Design review of a nanobody against a putative nucleotidyltransferase from Cyanophyceae

The starting nanobody covered a surface formed by the target's N-terminal loop and adjoining helix, a short alanine-arginine patch, and the C-terminal tail. Every structure and binding effect described here came from computation, not experiment.

Target sequence: MSSLILSRQLQQTLKQLKQQLQNTYQDQLVNLILFGSQARGDAEPDSDVDILVILAKDVNPVAEIKHNNPLISGLSLETDQLINCIYLSEKDWHHLKTPLLQNIRKEGIFV

Starting nanobody sequence: QVQLVESGGGLVQPGRSLRLSCAASGYTLRYAPAAWYRQAPGKQRELVASILNAVRTEYADSVKGRFTISRDNGKNTVYLQMNSLKPEDTAVYYCNVIIEDYWGQGTQVTVSS

This is the structural model for those sequences.
């Protein structure tokens, strides 16, 4: 598979997202992991940008989505990409064995 | 302050091997997507190899089968093993941290004909 690793636009989006989430969560931000078609290298030009956010705290996913909605919506508009974040505690990342998480462990790209 | 420092370059005869190292300070390379690029005089900088995660490495067609990218997370270092070197491999080789777009200063590799 000979490809440019990540498009320059995606690289810039990931960098900005990481900086903004680090500002929000500081030392509670454990990792950001790109997954889905962008991470596999088979994305269409308008494919979603799927991100797993791992936090060093208990996580209520609905609360985290609401808290980050202005940031994610703003960046999505700015970059003309649909950015989807799912939020997970570090404990659950290590313990849960769902098909989604196993795929992310196999195919994800750390940001 | 982030620094990437390449080493291991030099002058070698065709057919020989070199191993380039990229050591990071102020930044953890652990699992981070990283790449090696090279630039010959008068040419554009080109991707040589990338390591995106534990299973995804990519190579330019011109180096496939001869070069191997790897990393040692314990030493915070990314490597490029270059075997069967050719005069066409003569270039400055640069280490790159892909997402943050950090670059090293480069290390010269010269393969004399």
């Amino acid at each position: 598979m000979s490809s440019l690793i990540l498009s320059r636009q995606l690289q810039q989006t990931l960098k900005q997202l990481k900086q903004q989430l680090q500002n929000t969560y500081q030392d509670q931000l454990v990792n950001l992991i790109l997954f889905g078609s962008q991470a596999r290298g088979d994305a269409e030009p308008d494919s979603d940008v799927d991100i797993l956010v791992i936090l060093a705290k208990d996580v209520n996913p609905v609360a985290e989505i609401k808290h980050n909605n202005p940031l994610i919506s703003g960046l999505s508009l700015e970059t003309d990409q649909l950015i989807n974040c799912i939020y997970l505690s570090e404990k659950d990342w290590h313990h849960l064995k769902t098909p989604l998480l196993q795929n992310i462990r196999k195919e994800g790209i750390f940001v | 302050q982030v620094q990437l420092v390449e080493s291991g370059g030099g002058l070698v005869q065709p057919g020989r091997s070199l191993r380039l190292s990229c050591a990071a300070s102020g930044y953890t390379l652990r699992y981070a997507p990283a790449a090696w690029y090279r630039q010959a005089p008068g040419k554009q900088r080109e991707l040589v190899a990338s390591i995106l995660n534990a299973v995804r490495t990519e190579y330019a067609d011109s180096v496939k089968g001869r070069f191997t990218i790897s990393r040692d997370n314990g030493k915070n270092t990314v490597y490029l093993q270059m075997n069967s070197l050719k005069p066409e491999d003569t270039a400055v080789y640069y280490c790159n941290v892909i997402i943050e777009d950090y670059w090293g200063q480069g290390t010269q590799v010269t393969v004399s004909s």

Numbering runs sequentially along each chain, without an antibody scheme. All mutations were in the binder. Each mutant was made from, and compared with, the best design so far, called the reference.

Mutant 1. Changing isoleucine 99 to glutamine in CDR3 sharply decreased predicted affinity. Ile99 had packed against the target's Leu14, Lys15 and Val111, whereas the mutant had no reliable pose. A polar amide was probably a poor partner for this largely hydrophobic site.

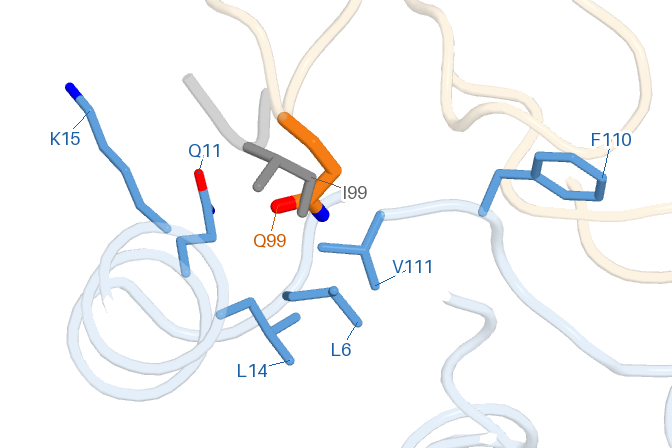
Isoleucine 99 to glutamine near target Leu14, Lys15 and Val111, with the old side chain gray, the new one orange and target residues blue. The close-ups each come from a single predicted structure, whose polar contacts are dashed; the text follows the consensus of the predictions, so the two can differ.

Mutant 2. Alanine 34 to methionine in CDR1, with glutamate 100 to asparagine in CDR3, was predicted to be strongly destabilizing for binding. Ala34 had made no consistent contact, and Glu100 had formed a salt bridge with target Lys18. No dependable pose remained, and added bulk could not be separated from lost charge as the cause.

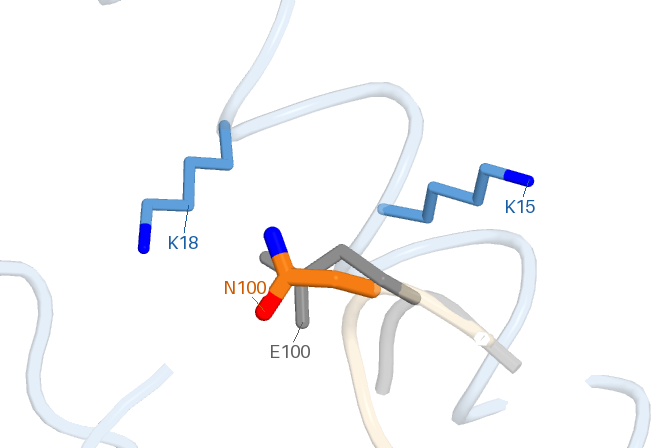
Glutamate 100 to asparagine, with target Lys15 and Lys18.

Mutant 3. Aspartate 101 to arginine in CDR3 weakened predicted binding. Asp101 had only grazed target Arg8, yet the mutant's placement became uncertain. Repulsion between the two arginines was one plausible reason.

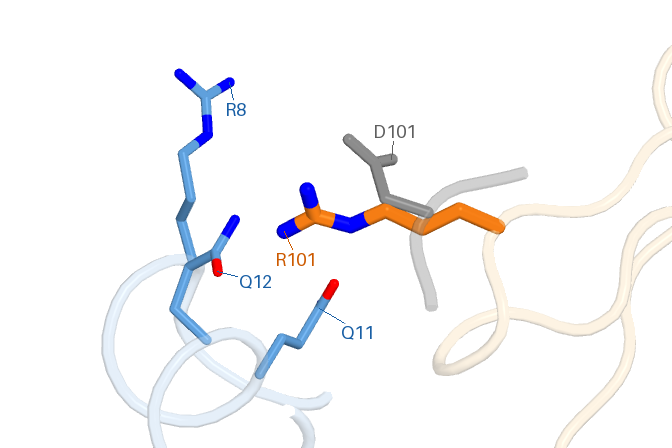
Aspartate 101 to arginine, with target Arg8, Gln11 and Gln12.

Mutant 4. With serine 50 to phenylalanine in CDR2, modelled affinity fell. Ser50 had no persistent target contact to lose, but the mutant could not be placed with confidence, suggesting too little room for a ring.

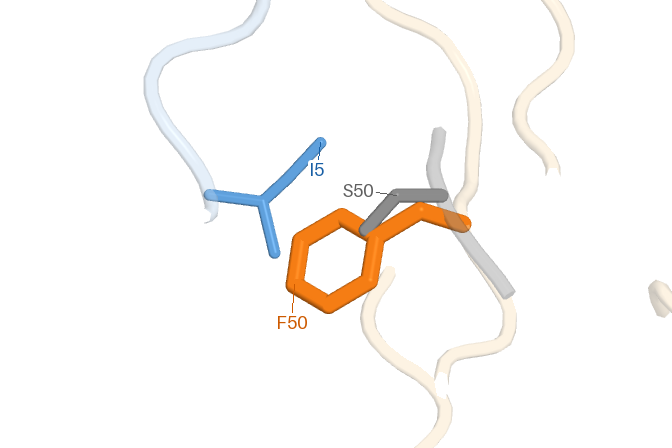
Serine 50 to phenylalanine, with target Ile5.

Mutant 5. Tyrosine 31 to leucine in CDR1 was computed to be neutral for binding. Both side chains packed against target Phe110, so a nonpolar contact apparently sufficed without the ring or hydroxyl. The reference kept Tyr31.

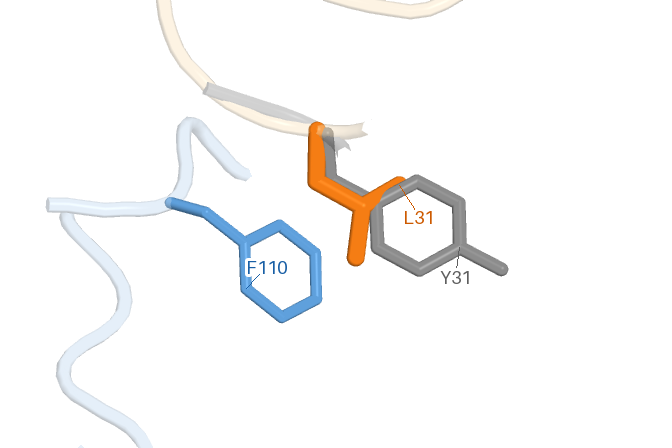
Tyrosine 31 to leucine, with target Phe110.

Mutant 6. Arginine 56 to glycine in CDR2 was predicted to weaken binding. Arg56 had hydrogen-bonded to the backbone of target Ala39 and rested against Arg40. Glycine had no side chain to do either, which may explain why no clear pose emerged.

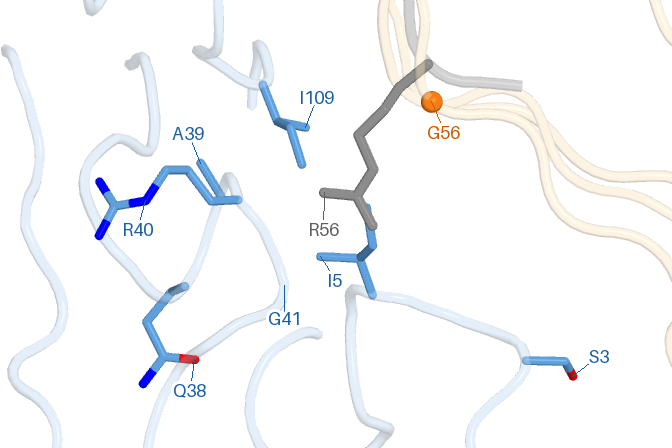
Arginine 56 to glycine, with target Ala39, Arg40 and their neighbors.

Mutant 7. Predicted affinity increased with glutamate 58 to serine in CDR2. Glu58 had brushed the target's Met1, Ser3 and Ile5, whereas Ser58 packed against Leu4. Removing a long, charged side chain may have let the target's N-terminus settle closer. This mutant became the reference.

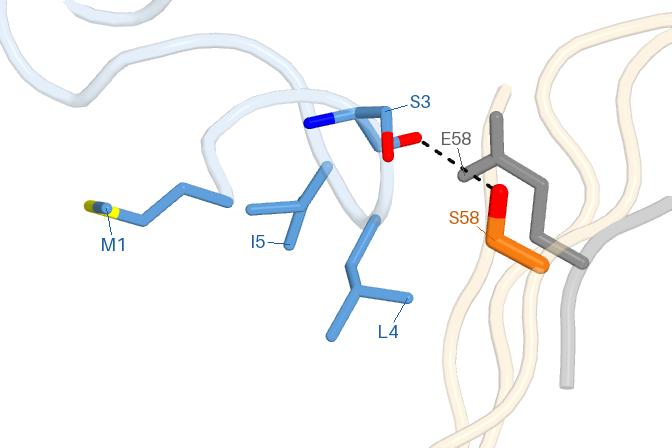
Glutamate 58 to serine, with target Met1, Ser3, Leu4 and Ile5.

Mutant 8. Isoleucine 98 to lysine in CDR3 proved heavily destabilizing for modelled binding. Ile98 had lain against target Ile5 and Gln11, and the mutant had no trustworthy pose. Lysine probably brought an unwelcome charge to a nonpolar contact beside an already basic helix.

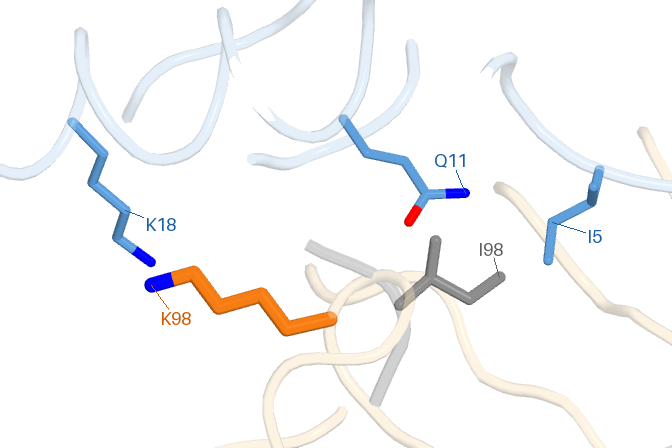
Isoleucine 98 to lysine, overlaid on the reference pose, with target Ile5, Gln11 and Lys18.

Mutant 9. Serine 58 to valine, with glutamate 100 to serine, left predicted binding about as it was. Val58 gave up target Leu4 and only skimmed Ser3, while Ser100 lost the Lys18 salt bridge and grazed Lys15. Binder Ile98 left target Ile5, and binder Ile99 traded Lys15 for Leu6. The salt bridge was thus dispensable in this combination, though the two effects may have offset each other. Neither mutation was kept.

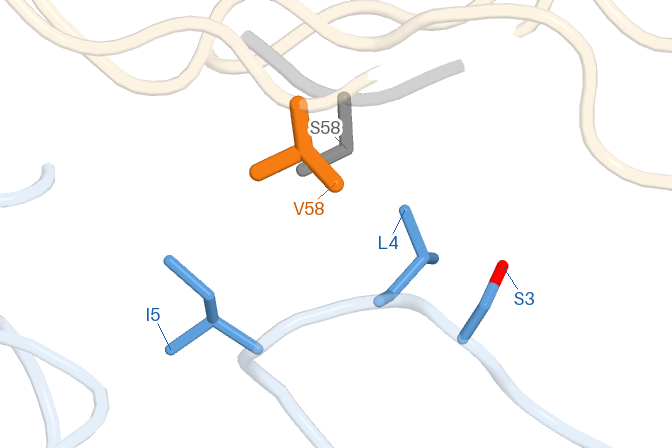
Serine 58 to valine, with target Ser3, Leu4 and Ile5.

Mutant 10. Computed affinity dropped steeply after serine 50 to leucine and leucine 52 to asparagine, both in CDR2. In this reference, Ser50 had hydrogen-bonded to the backbone of target Leu4, and Leu52 had packed against Leu6 and Ile109. The mutant had no reliable pose. Losing either the hydroxyl or the hydrophobic packing could have been responsible.

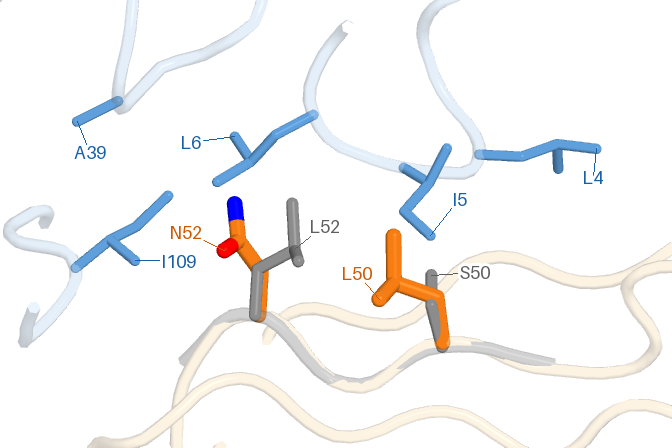
Serine 50 to leucine and leucine 52 to asparagine, overlaid on the reference pose, with target Leu4, Leu6 and Ile109.

Mutant 11. Serine 50 to histidine was predicted to destabilize binding severely. No convincing pose replaced the one in which Ser50 bonded to target Leu4. Since polar histidine and nonpolar phenylalanine both fared poorly, size seemed the likelier problem.

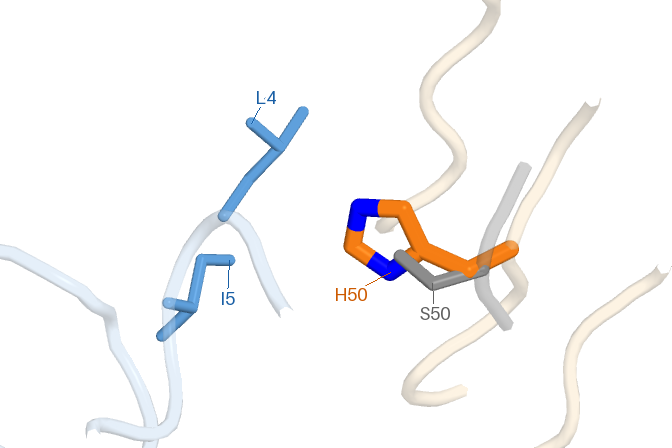
Serine 50 to histidine, with target Leu4 and Ile5.

Mutant 12. Isoleucine 98 to leucine greatly strengthened predicted binding. Leu98 kept the contacts with target Ile5 and Gln11, while neighboring binder Ile99 gained packing and a backbone hydrogen bond with Gln11. Moving the side-chain branch away from the backbone may have seated CDR3 better against the helix. This mutant became the reference.

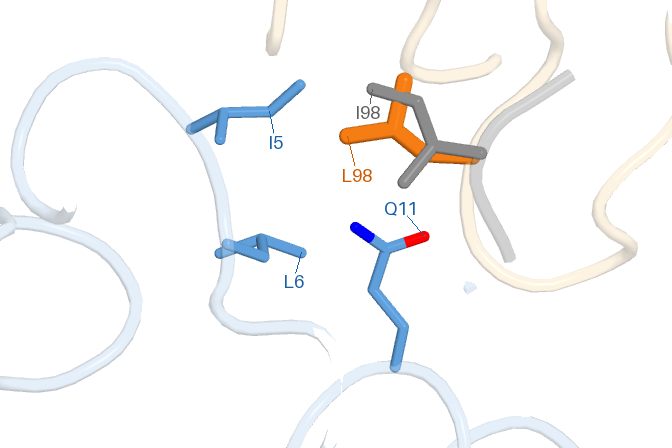
Isoleucine 98 to leucine, with target Ile5, Leu6 and Gln11.

Mutant 13. Modelled affinity decreased greatly with tyrosine 31 to asparagine and arginine 56 to histidine. Binder Asn31 still packed against target Phe110. His56 lost arginine's hydrogen bonds to the backbone of target Ser3 and Ala39, making only glancing contact with Ala39 and Glu107. That pointed toward position 56, although a more polar residue 31 could also have contributed.

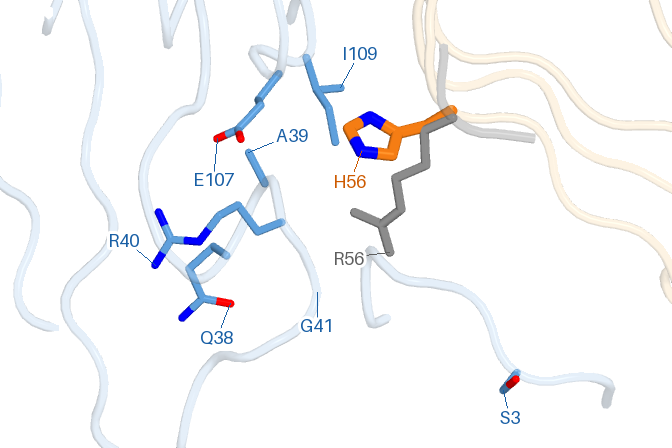
Arginine 56 to histidine, with target Ser3, Ala39 and Glu107.

Mutant 14. Glutamate 100 to isoleucine was destabilizing for predicted binding. Glu100 had made a backbone hydrogen bond to target Lys15 and the salt bridge with Lys18. Ile100 merely brushed Lys15, and binder Ile99 stopped packing against Gln11. Given that serine was tolerated in mutant 9, a branched hydrophobe beside these lysines may have mattered as well as the lost charge.

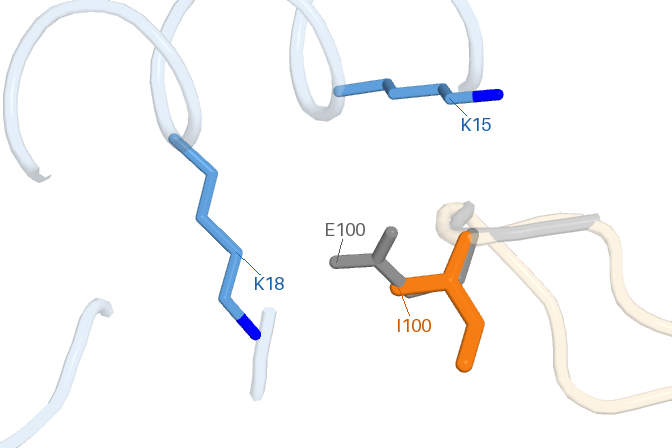
Glutamate 100 to isoleucine, with target Lys15 and Lys18.

Mutant 15. Proline 33 to alanine in CDR1, with alanine 54 to phenylalanine in CDR2, strengthened computed binding. Pro33 had packed against target Ile109, and Ala54 had lacked a stable contact. In a shifted pose, both new residues packed against target Phe110. Binder Tyr31 gained target Val30 and Asn31, and binder Leu52 formed a backbone-to-backbone hydrogen bond with Phe110. Binder Ser50, Asn53 and Arg56 lost hydrogen bonds to the backbone of target Leu4, Glu107 and Ser3, respectively. Fuller enclosure of Phe110 probably outweighed these losses, though neither mutation was tested alone. The pair was carried into the reference.

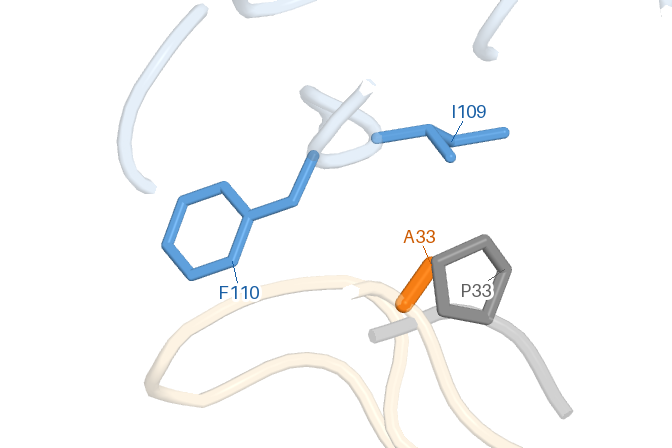
Proline 33 to alanine, with target Ile109 and Phe110.

Mutant 16. Expected affinity declined with arginine 56 to leucine. Leu56 preserved the packing against target Glu107 but lost the hydrogen bonds to the backbone of Ala39 and Glu107. As with glycine and histidine, the missing feature seemed to be a long side chain able to donate to backbone carbonyls.

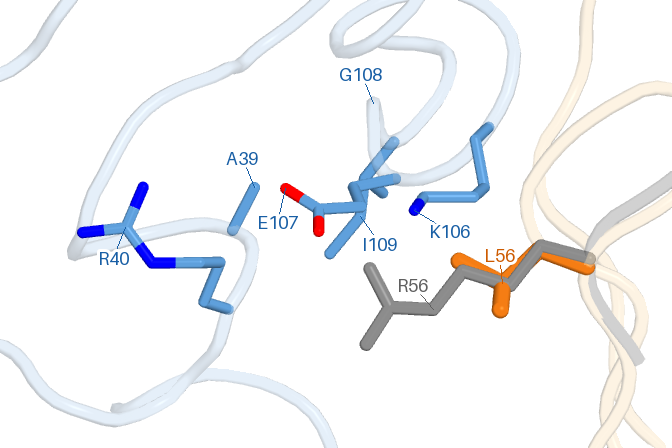
Arginine 56 to leucine, with target Ala39, Arg40 and Glu107.

Mutant 17. Isoleucine 99 to leucine was strongly destabilizing for modelled binding. Leu99 still packed against target Leu14 and Val111 and lay against Gln11, but lost the Lys15 contact and the backbone hydrogen bond to Gln11. Binder Glu100 also stopped packing against Lys18. This site apparently required isoleucine's shape as well as its hydrophobicity.

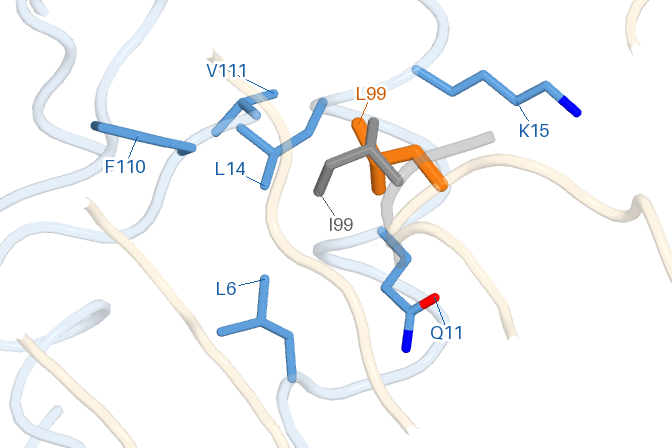
Isoleucine 99 to leucine, with target Gln11, Leu14, Lys15 and Val111.

The best design was mutant 15, carrying glutamate 58 to serine, isoleucine 98 to leucine, proline 33 to alanine and alanine 54 to phenylalanine. It was predicted to bind far better than the start, with a confidently modelled interface.

Final nanobody sequence: QVQLVESGGGLVQPGRSLRLSCAASGYTLRYAAAAWYRQAPGKQRELVASILNFVRTSYADSVKGRFTISRDNGKNTVYLQMNSLKPEDTAVYYCNVLIEDYWGQGTQVTVSS

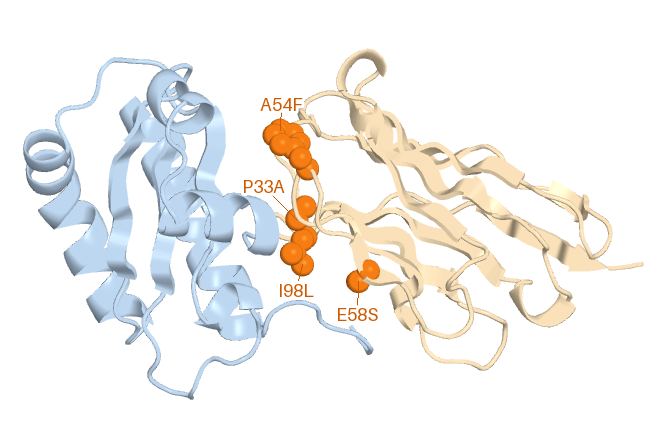
The final complex, with the target pale blue, the binder pale orange and side chains that differ from the start as orange spheres.

On the target's N-terminal side, the predictions favored precisely shaped aliphatic residues: binder Leu98 against Ile5 and Leu6, and binder Ile99 against Leu14, Lys15 and Val111, its backbone bonded to Gln11. Binder Leu47 and Leu52 also covered Ile5. Target Lys18 paired with binder Glu100 and hydrogen-bonded with binder Tyr27, although the salt bridge was not always necessary.

At the C-terminal tail, they favored surrounding target Phe110 with binder Tyr31, Ala33, Asn53 and Phe54, with Leu52 bonded to its backbone. Binder Asn53 also bonded to the backbone of target Arg105, Lys106 and Gly108, and binder Arg56 to that of Ala39 and Glu107.

Within the binder, the predictions favored keeping Arg56 and having serine at 50 and 58. They disfavored bulk at 50, lysine at 98, glutamine or even leucine at 99, isoleucine at 100 and arginine at 101.